Designing a nanobody against ribonuclease P protein component 4

The target is protein component 4 of ribonuclease P, the enzyme that trims precursor transfer RNAs. The site spans helices, strands and loops, mixing basic side chains with hydrophobic ones.

Target sequence: MIHRNQDPKLQQIARERIDILFREAKLNPEYANRYVFLARKIAMKLNVKIPKEYKMRYCHNCYKYFTSKNVSIRTNAKTKAVEYRCKACGHANRYGYAREKV

Starting nanobody: QVQLVESGGGLVQAGGSLRLSCAASGATSSILATTWFRQAPGKEREFVAAVDFVIDITTYLPSVKGRFTISRDNAKNTVYLQMSSLKPEDTAVYYCGGDTGDSDDPDEMTDYWGQGTQVTVSS

A model of the two together, with the target as the first chain:
Amino acid sequence: MIHRNQDPKLQQIARERIDILFREAKLNPEYANRYVFLARKIAMKLNVKIPKEYKMRYCHNCYKYFTSKNVSIRTNAKTKAVEYRCKACGHANRYGYAREKV
Amino acid sequence: QVQLVESGGGLVQAGGSLRLSCAASGATSSILATTWFRQAPGKEREFVAAVDFVIDITTYLPSVKGRFTISRDNAKNTVYLQMSSLKPEDTAVYYCGGDTGDSDDPDEMTDYWGQGTQVTVSS
């Protein structure tokens, strides 16, 4: 028997719903924060990961959806990271760039 | 696998212009962000410019702001770095890095790097 949070069919449906929510968040700014909340709830319930392409679209501390008005992008040369700094709460999503890939 | 190929480098006189290209292959229309870096011999890799195509934000190293501009041609899946008013201190190998969102580490930039393209600015 497969638990619901390990059922591949339910997990695929969850991924499709997450895709729809992030597409709608881009199109509907007034609801975008609610869509991020719903996507995170679905991901936790069905034990699926939110893809990085969507994770980059919101603050990892306060979960507000990023717009050009509420985030800044900077680099930190000491840590070799690109920082997405949320203007609402001050948290920075950090993405390293020091490693070469082959 | 995603491959990034830089081109457009060369030798140019101070005050001149070049346009670097960063072309993505491997069938990815999901490049979320492009970052340009440069490295001169014996020096550390230096951030030059970045653009996030999803939230439409661009940032530049202060010393190149106003002289360098990032743009994109979606039909060619290519990002450009237009460099103008070039100075000898801009001499370096220029690399583009792309973030496609396939990293397992949520806090790590996906570091697909090209081979680099040499820019040499003479006095």

All structures and binding outcomes here are computed predictions, not laboratory measurements. Numbering runs sequentially along each chain, without an antibody scheme. Each round alters the baseline, the best design so far.

1. Would P106D+D107G+T110V, in the binder's CDR3 loop, strengthen its grip? Result: No, predicted binding stays roughly where it was, and the start remains the baseline. Positions 106 and 110 give up only glancing contacts. Gly107 keeps the hydrogen bond to target Gly96, which joins two backbones and needs no side chain.

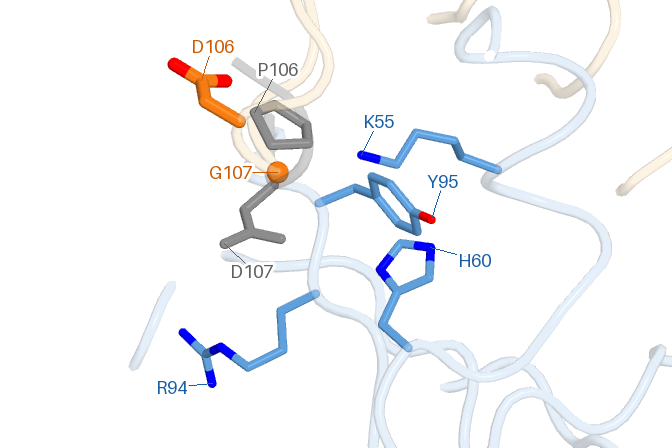
D107G and P106D near target Lys55, Arg94 and Tyr95, with old side chains gray, new ones orange and target residues blue. In every panel, a dashed line is a polar contact in that particular model; the text counts only contacts that most of the models share.

2. Does D111Q, in CDR3, raise, lower or preserve binding? Result: It roughly preserves predicted binding and is not kept. Binder Asp111 only grazes target Arg99 and Lys101, and glutamine finds no lasting partner. Binder Asp107 loses its backbone bond to target Gly96, at no evident cost.

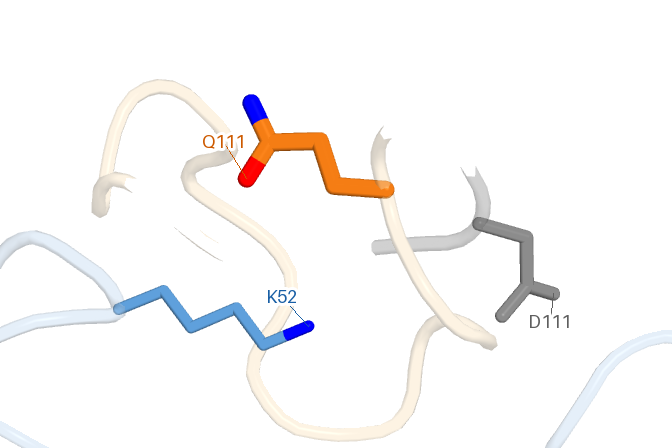
D111Q with target Lys52, the old binder superimposed on the new pose.

3. Can you tell whether D52E+V54F+S103A gives the target a stronger partner? Result: A far weaker one is predicted, with no reliable placement. In the baseline's CDR2, Asp52 hydrogen-bonds to target Tyr84 and Val54 rests against target Arg57, while CDR3's Ser103 hardly participates. Larger CDR2 side chains may crowd the site, though no change is tested alone.

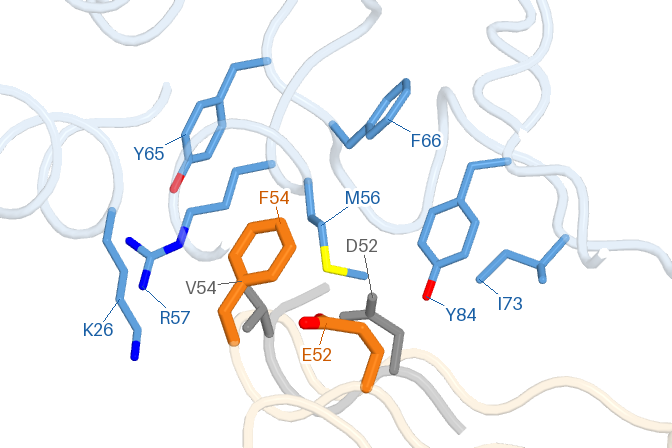
D52E and V54F near target Met56, Arg57 and Tyr84.

4. How does I55M+P106V+D107S alter the interaction? Result: The modelled interaction is greatly diminished, and the binding mode becomes uncertain. In the baseline, CDR2's Ile55 lies against target Phe66 and Tyr84, while CDR3's Pro106 and Asp107 offer light contact and a backbone bond. Flexible methionine may suit the aromatic patch less than a branched residue does, but the CDR3 changes could also be responsible.

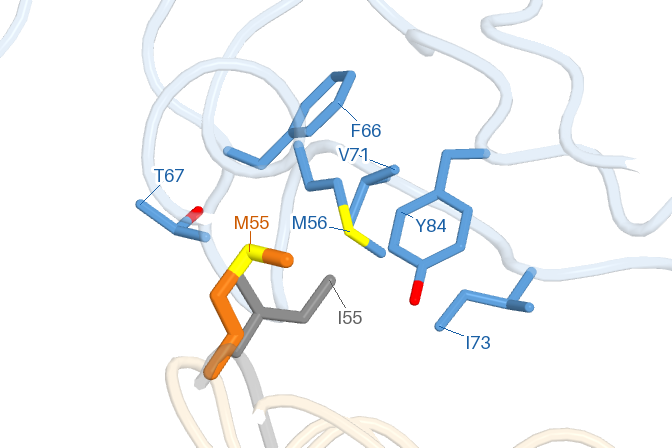
I55M near target Phe66, Ile73 and Tyr84.

5. Would D52S+P106E+E108L+M109L tighten the binder's hold? Result: Yes, predicted binding strengthens, and all four changes enter the baseline. Where proline barely reaches the target, Glu106 forms salt bridges with target Lys49 and Lys55 and a backbone hydrogen bond to Lys52. Leu109 adds target Tyr97 to methionine's contacts with Val82 and Tyr95. Ser52 touches target Tyr84 without aspartate's hydrogen bond, and Leu108 retains its backbone bond to target Lys52. Charge pairing and fuller packing plausibly both help.

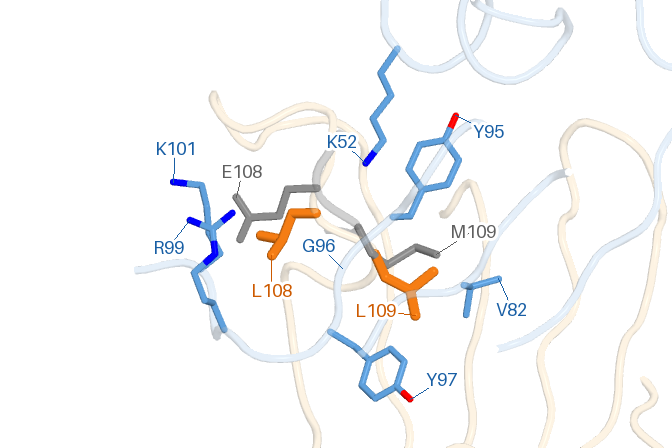
M109L and E108L near target Lys52, Val82, Tyr95 and Tyr97.

6. Does I57M, in CDR2, raise, lower or preserve binding? Result: It raises predicted binding and is carried forward. Isoleucine touches target Ile73, whereas methionine also reaches Val71 on that strand. The longer hydrophobic chain seems to cover this surface better, even though binder Ile55 loses contact with target Arg57.

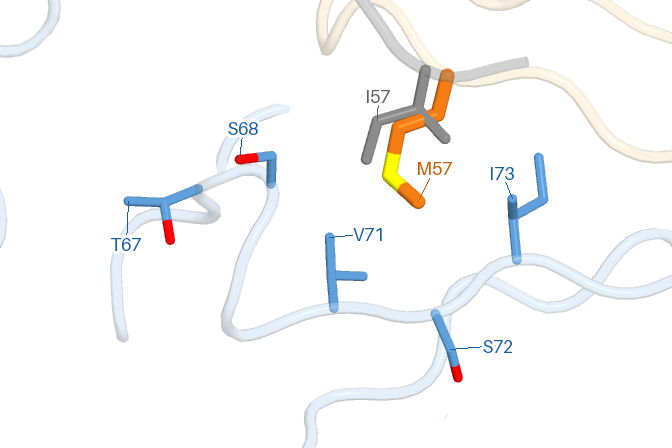
I57M beside target Val71, Ser72 and Ile73.

7. Does V54K+T59S+D105N make a stronger partner than the baseline? Result: No, a far weaker one is predicted, and the binder shifts. Position 54 leaves target Met56 and Arg57 for a salt bridge with Asp19, and position 59 moves from target Ile73 to Tyr84. Asn105 holds target Arg99 by a hydrogen bond in place of a salt bridge, and binder Leu32 loses its helix contacts. The new charge pair apparently cannot repay these losses.

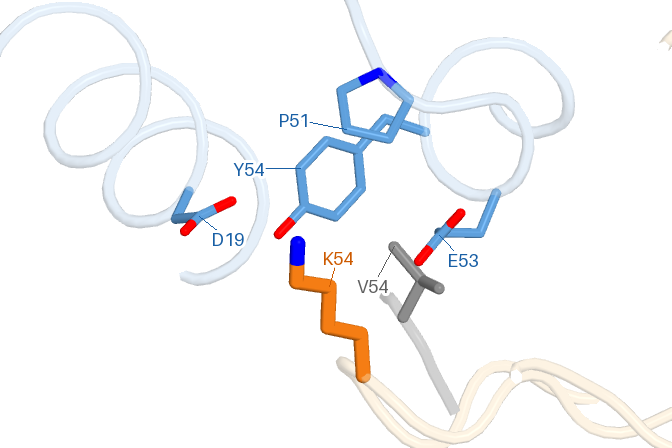
V54K near target Asp19, Glu53 and Tyr54, the old binder superimposed on the new pose.

8. What does D99E+G101Y+E106G, all in CDR3, do to the interaction? Result: It is sharply diminished in the prediction, leaving no dependable pose. Gly106 lacks the acid that pairs with target Lys49 and Lys55, a likely cost. Lengthening binder Asp99, the partner of target Lys52, or adding a ring at the barely engaged Gly101 may also disturb the loop.

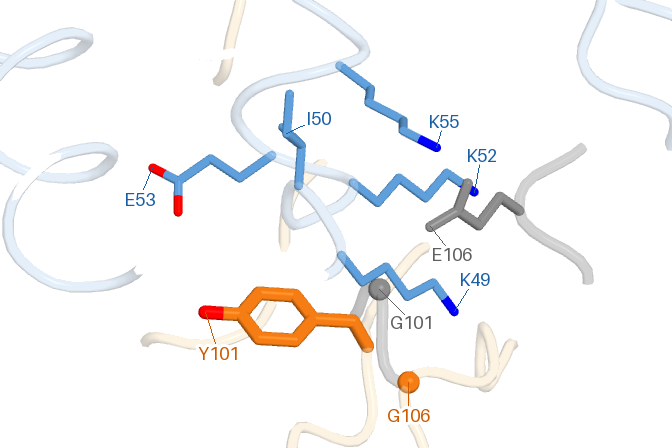
E106G and G101Y overlaid on the earlier pose, near target Lys49, Lys52 and Lys55.

9. Would V54Y+I55W+G101W+E106Q strengthen the grip? Result: No, the predicted grip is far weaker, and no convincing complex emerges. Large rings replace the binder's Gly101 and the aliphatic side chains lying against target Met56, Arg57 and Tyr84, while Gln106 cannot form salt bridges. Crowding, lost charge or both could explain it.

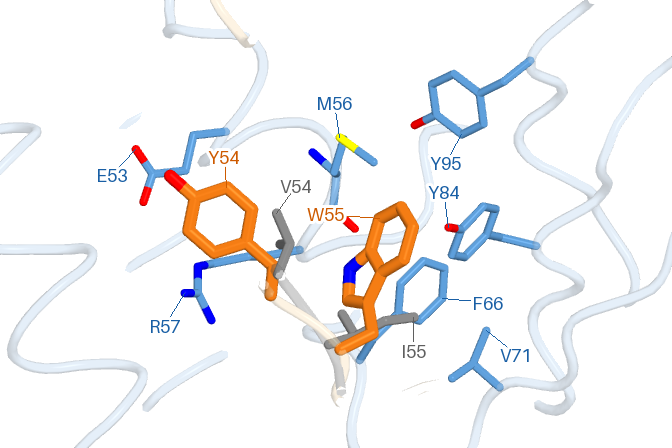
I55W and V54Y overlaid on the earlier pose, near target Met56, Arg57 and Tyr84.

10. Is binding raised, lowered or preserved by D111E? Result: Predicted binding is greatly lowered. Neither acid has a steady target contact, so local contacts do not explain the drop. The effect may be indirect: binder Glu106 loses its bonds to target Lys49 and Lys52, and binder Leu109 leaves target Tyr97.

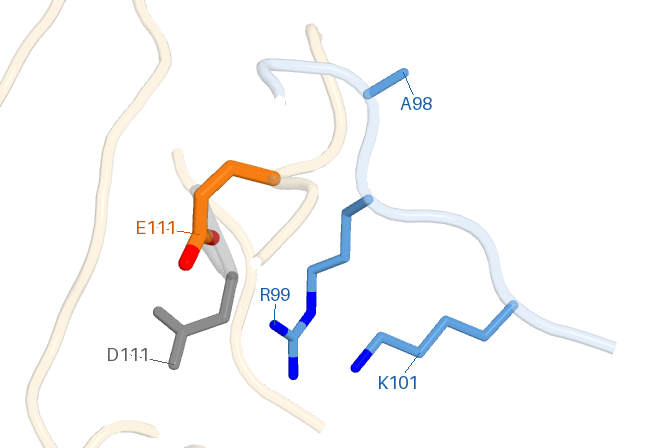
D111E with target Ala98, Arg99 and Lys101.

11. Can you judge whether L109M gives the target a stronger partner? Result: Restoring methionine gives a far weaker predicted partner. It keeps the contacts with target Val82, Tyr95 and Gly96, but both it and binder Phe47 lose target Tyr97. This isolates one change from round 5 and suggests that leucine's branched shape helps the binder close around that ring.

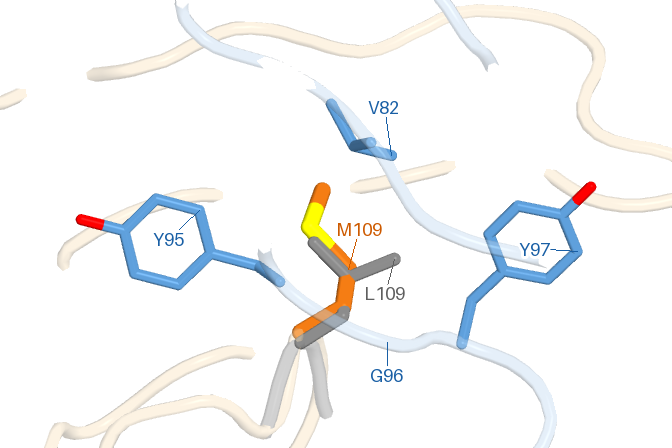
L109M beside target Val82, Tyr95, Gly96 and Tyr97.

12. How does S52L+T59S+D99H+D107Y alter the interaction? Result: The computed interaction is greatly diminished, with no trustworthy pose. In the baseline, these positions meet target Tyr84, Ile73, Lys52 and Gly96, respectively. Losing the Lys52 salt bridge or adding bulk beside Tyr84 may hurt, but the four effects cannot be separated.

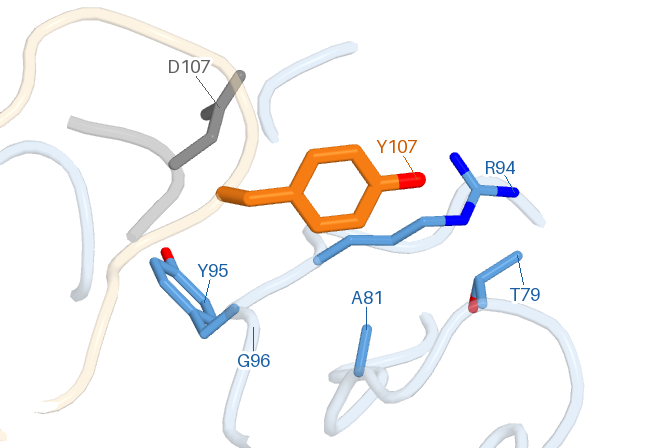
D107Y near target Arg94, Tyr95 and Gly96.

13. Would T110Q, in CDR3, improve the binder's hold? Result: No, it weakens the predicted grip. Threonine only brushes target Gly96, while glutamine lies against target Tyr97 and hydrogen-bonds to the backbone of Arg99. Elsewhere, binder Leu32 loses target Lys52. The contacts, mostly gains, do not readily explain the decline.

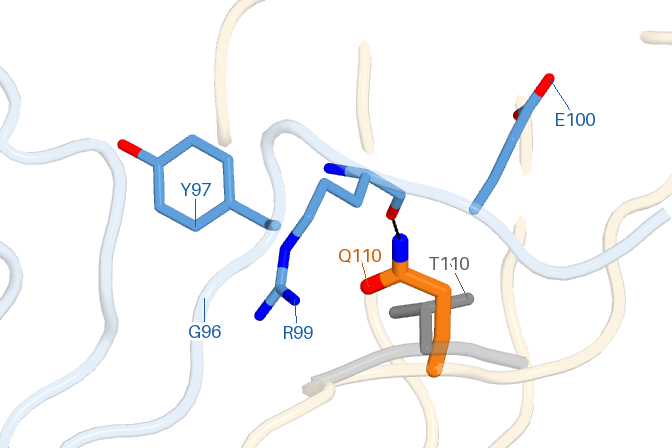
T110Q near target Gly96, Tyr97 and Arg99.

14. Does L32Y+S52K+L109K raise, lower or preserve binding? Result: It lowers predicted binding steeply, and the binder's placement is unresolved. In the baseline, CDR1's Leu32 rests on a target helix, Ser52 meets target Tyr84, and Leu109 sits among target Val82, Tyr95 and Tyr97. Burying lysines there is probably costly, particularly at an already basic site.

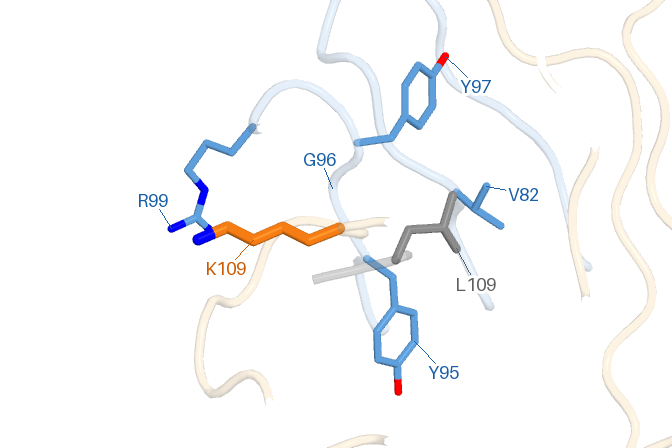
L109K overlaid on the earlier pose, near target Val82, Tyr95 and Tyr97.

15. Does M57Q+D99W+L109Y offer the target a stronger partner? Result: No, a weaker one is predicted. Gln57 trades hydrophobic contact for hydrogen bonds to the target backbone. Trp99 lies against target Lys52 and Met56 but forfeits the salt bridge, and Tyr109 exchanges target Tyr97 for Tyr84. Binder Glu106 also loses its bridge to target Lys49. The new contacts seem worth less than those they replace.

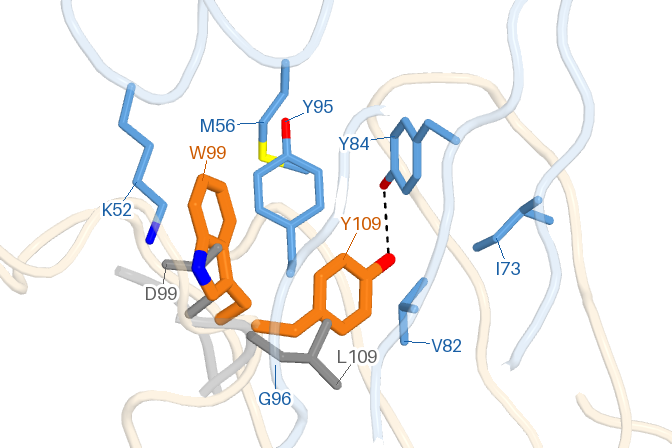
L109Y and D99W near target Lys52, Met56, Tyr84 and Tyr95.

16. What does S52G+D105I+D107K do to the interaction? Result: The predicted interaction is much diminished, without a credible pose. The binder loses the serine beside target Tyr84 and the acid paired with target Arg99, and another acid becomes a lysine. A less negative CDR3 plausibly suits this basic surface poorly.

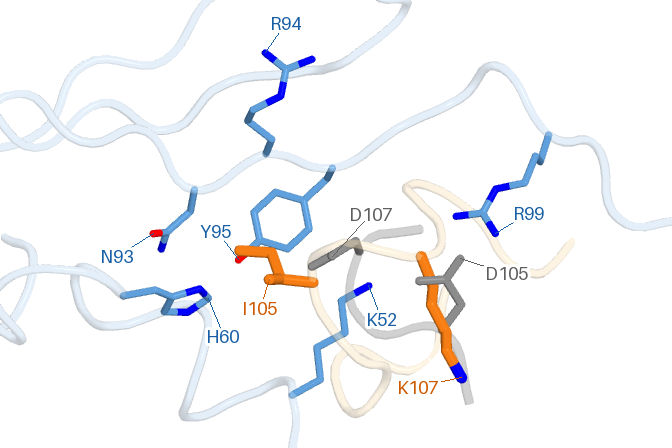
D105I and D107K overlaid on the earlier pose, near target Lys52, Arg94 and Arg99.

17. Would A33M+I55V+T110V strengthen the grip? Result: Yes, predicted binding strengthens, and all three changes join the baseline. In CDR1, Met33 reaches target Val82 and Tyr84, where alanine has no steady contact. Val55 adds target Phe66 and Ile73 to Tyr84, and binder Ser52 gains a hydrogen bond to that tyrosine. Val110 has no lasting partner, so packing around target Tyr84 is the likelier cause, though no change is isolated.

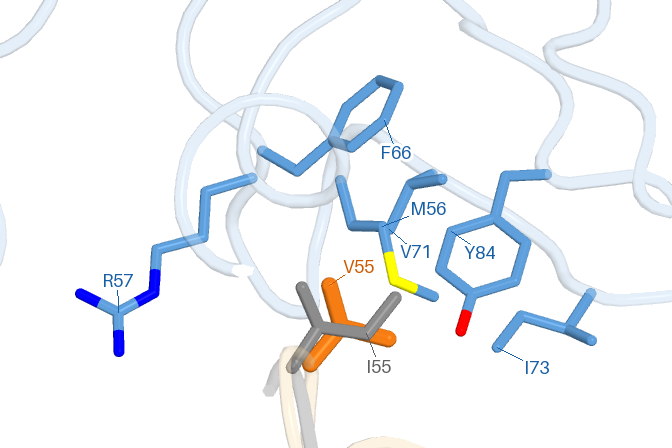
I55V near target Phe66, Ile73 and Tyr84.

18. Is binding raised, lowered or preserved by L32R+D107F+L109W? Result: Predicted binding is greatly lowered, and no pose is well supported. Arg32 would put positive charge where leucine meets target Lys52, Glu53 and Met56. Phe107 removes an acid, and Trp109 may be too large for leucine's place beside target Tyr97. Any of these could contribute.

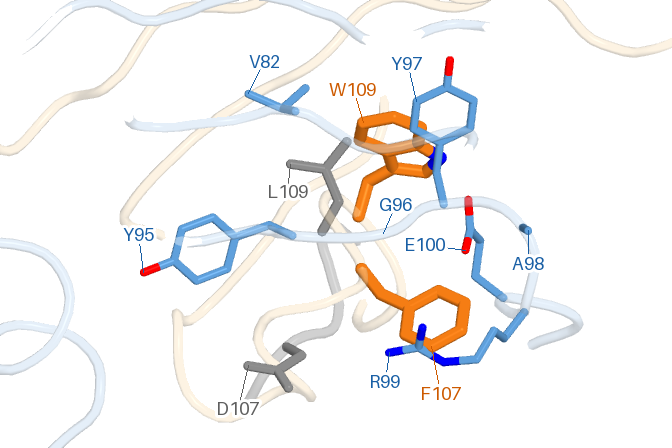
L109W and D107F overlaid on the earlier pose, near target Val82, Tyr95, Gly96 and Tyr97.

The best design comes from round 17 and is predicted to bind far better than the start, with a confidently modelled interface. It carries A33M+D52S+I55V+I57M+P106E+E108L+M109L+T110V.

Final sequence: QVQLVESGGGLVQAGGSLRLSCAASGATSSILMTTWFRQAPGKEREFVAAVSFVVDMTTYLPSVKGRFTISRDNAKNTVYLQMSSLKPEDTAVYYCGGDTGDSDDEDLLVDYWGQGTQVTVSS

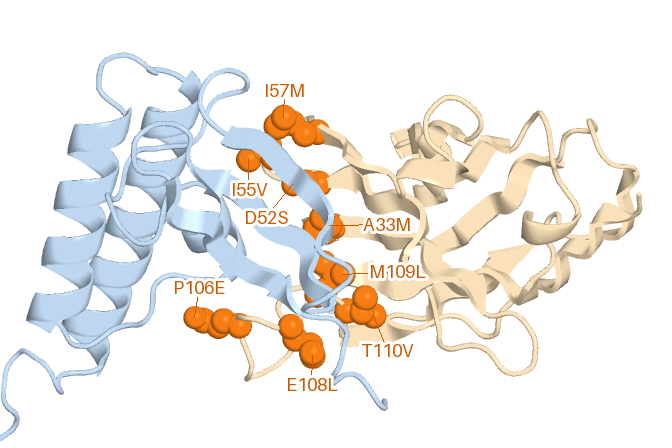
The final complex, with the target pale blue, the binder pale orange and side chains that differ from the start as orange spheres.

What, then, does this target want? The predictions favor aliphatic side chains on its hydrophobic surfaces. Single changes support binder Leu109 against target Val82, Tyr95 and Tyr97, and binder Met57 against target Val71 and Ile73. With less direct evidence, they favor binder Met33, Val55 and a hydrogen-bonding Ser52 around target Tyr84, and binder Leu32 and Val54 on the helix bearing target Met56.

They also favor an acidic CDR3, with Asp99, Asp105 and Glu106 pairing with target Lys52, Arg99, and both Lys49 and Lys55, respectively. The backbones of binder Asp107 and Leu109 hold target Gly96, and the unchanged framework residues Phe37 and Phe47 cover target Tyr97.

The predictions disfavor combinations that add large rings or positive charges at the interface or remove those paired acids. They also disfavor Gln110 and Glu111 in the binder, a reminder that neither extra contacts nor a conservative change guarantees a better design.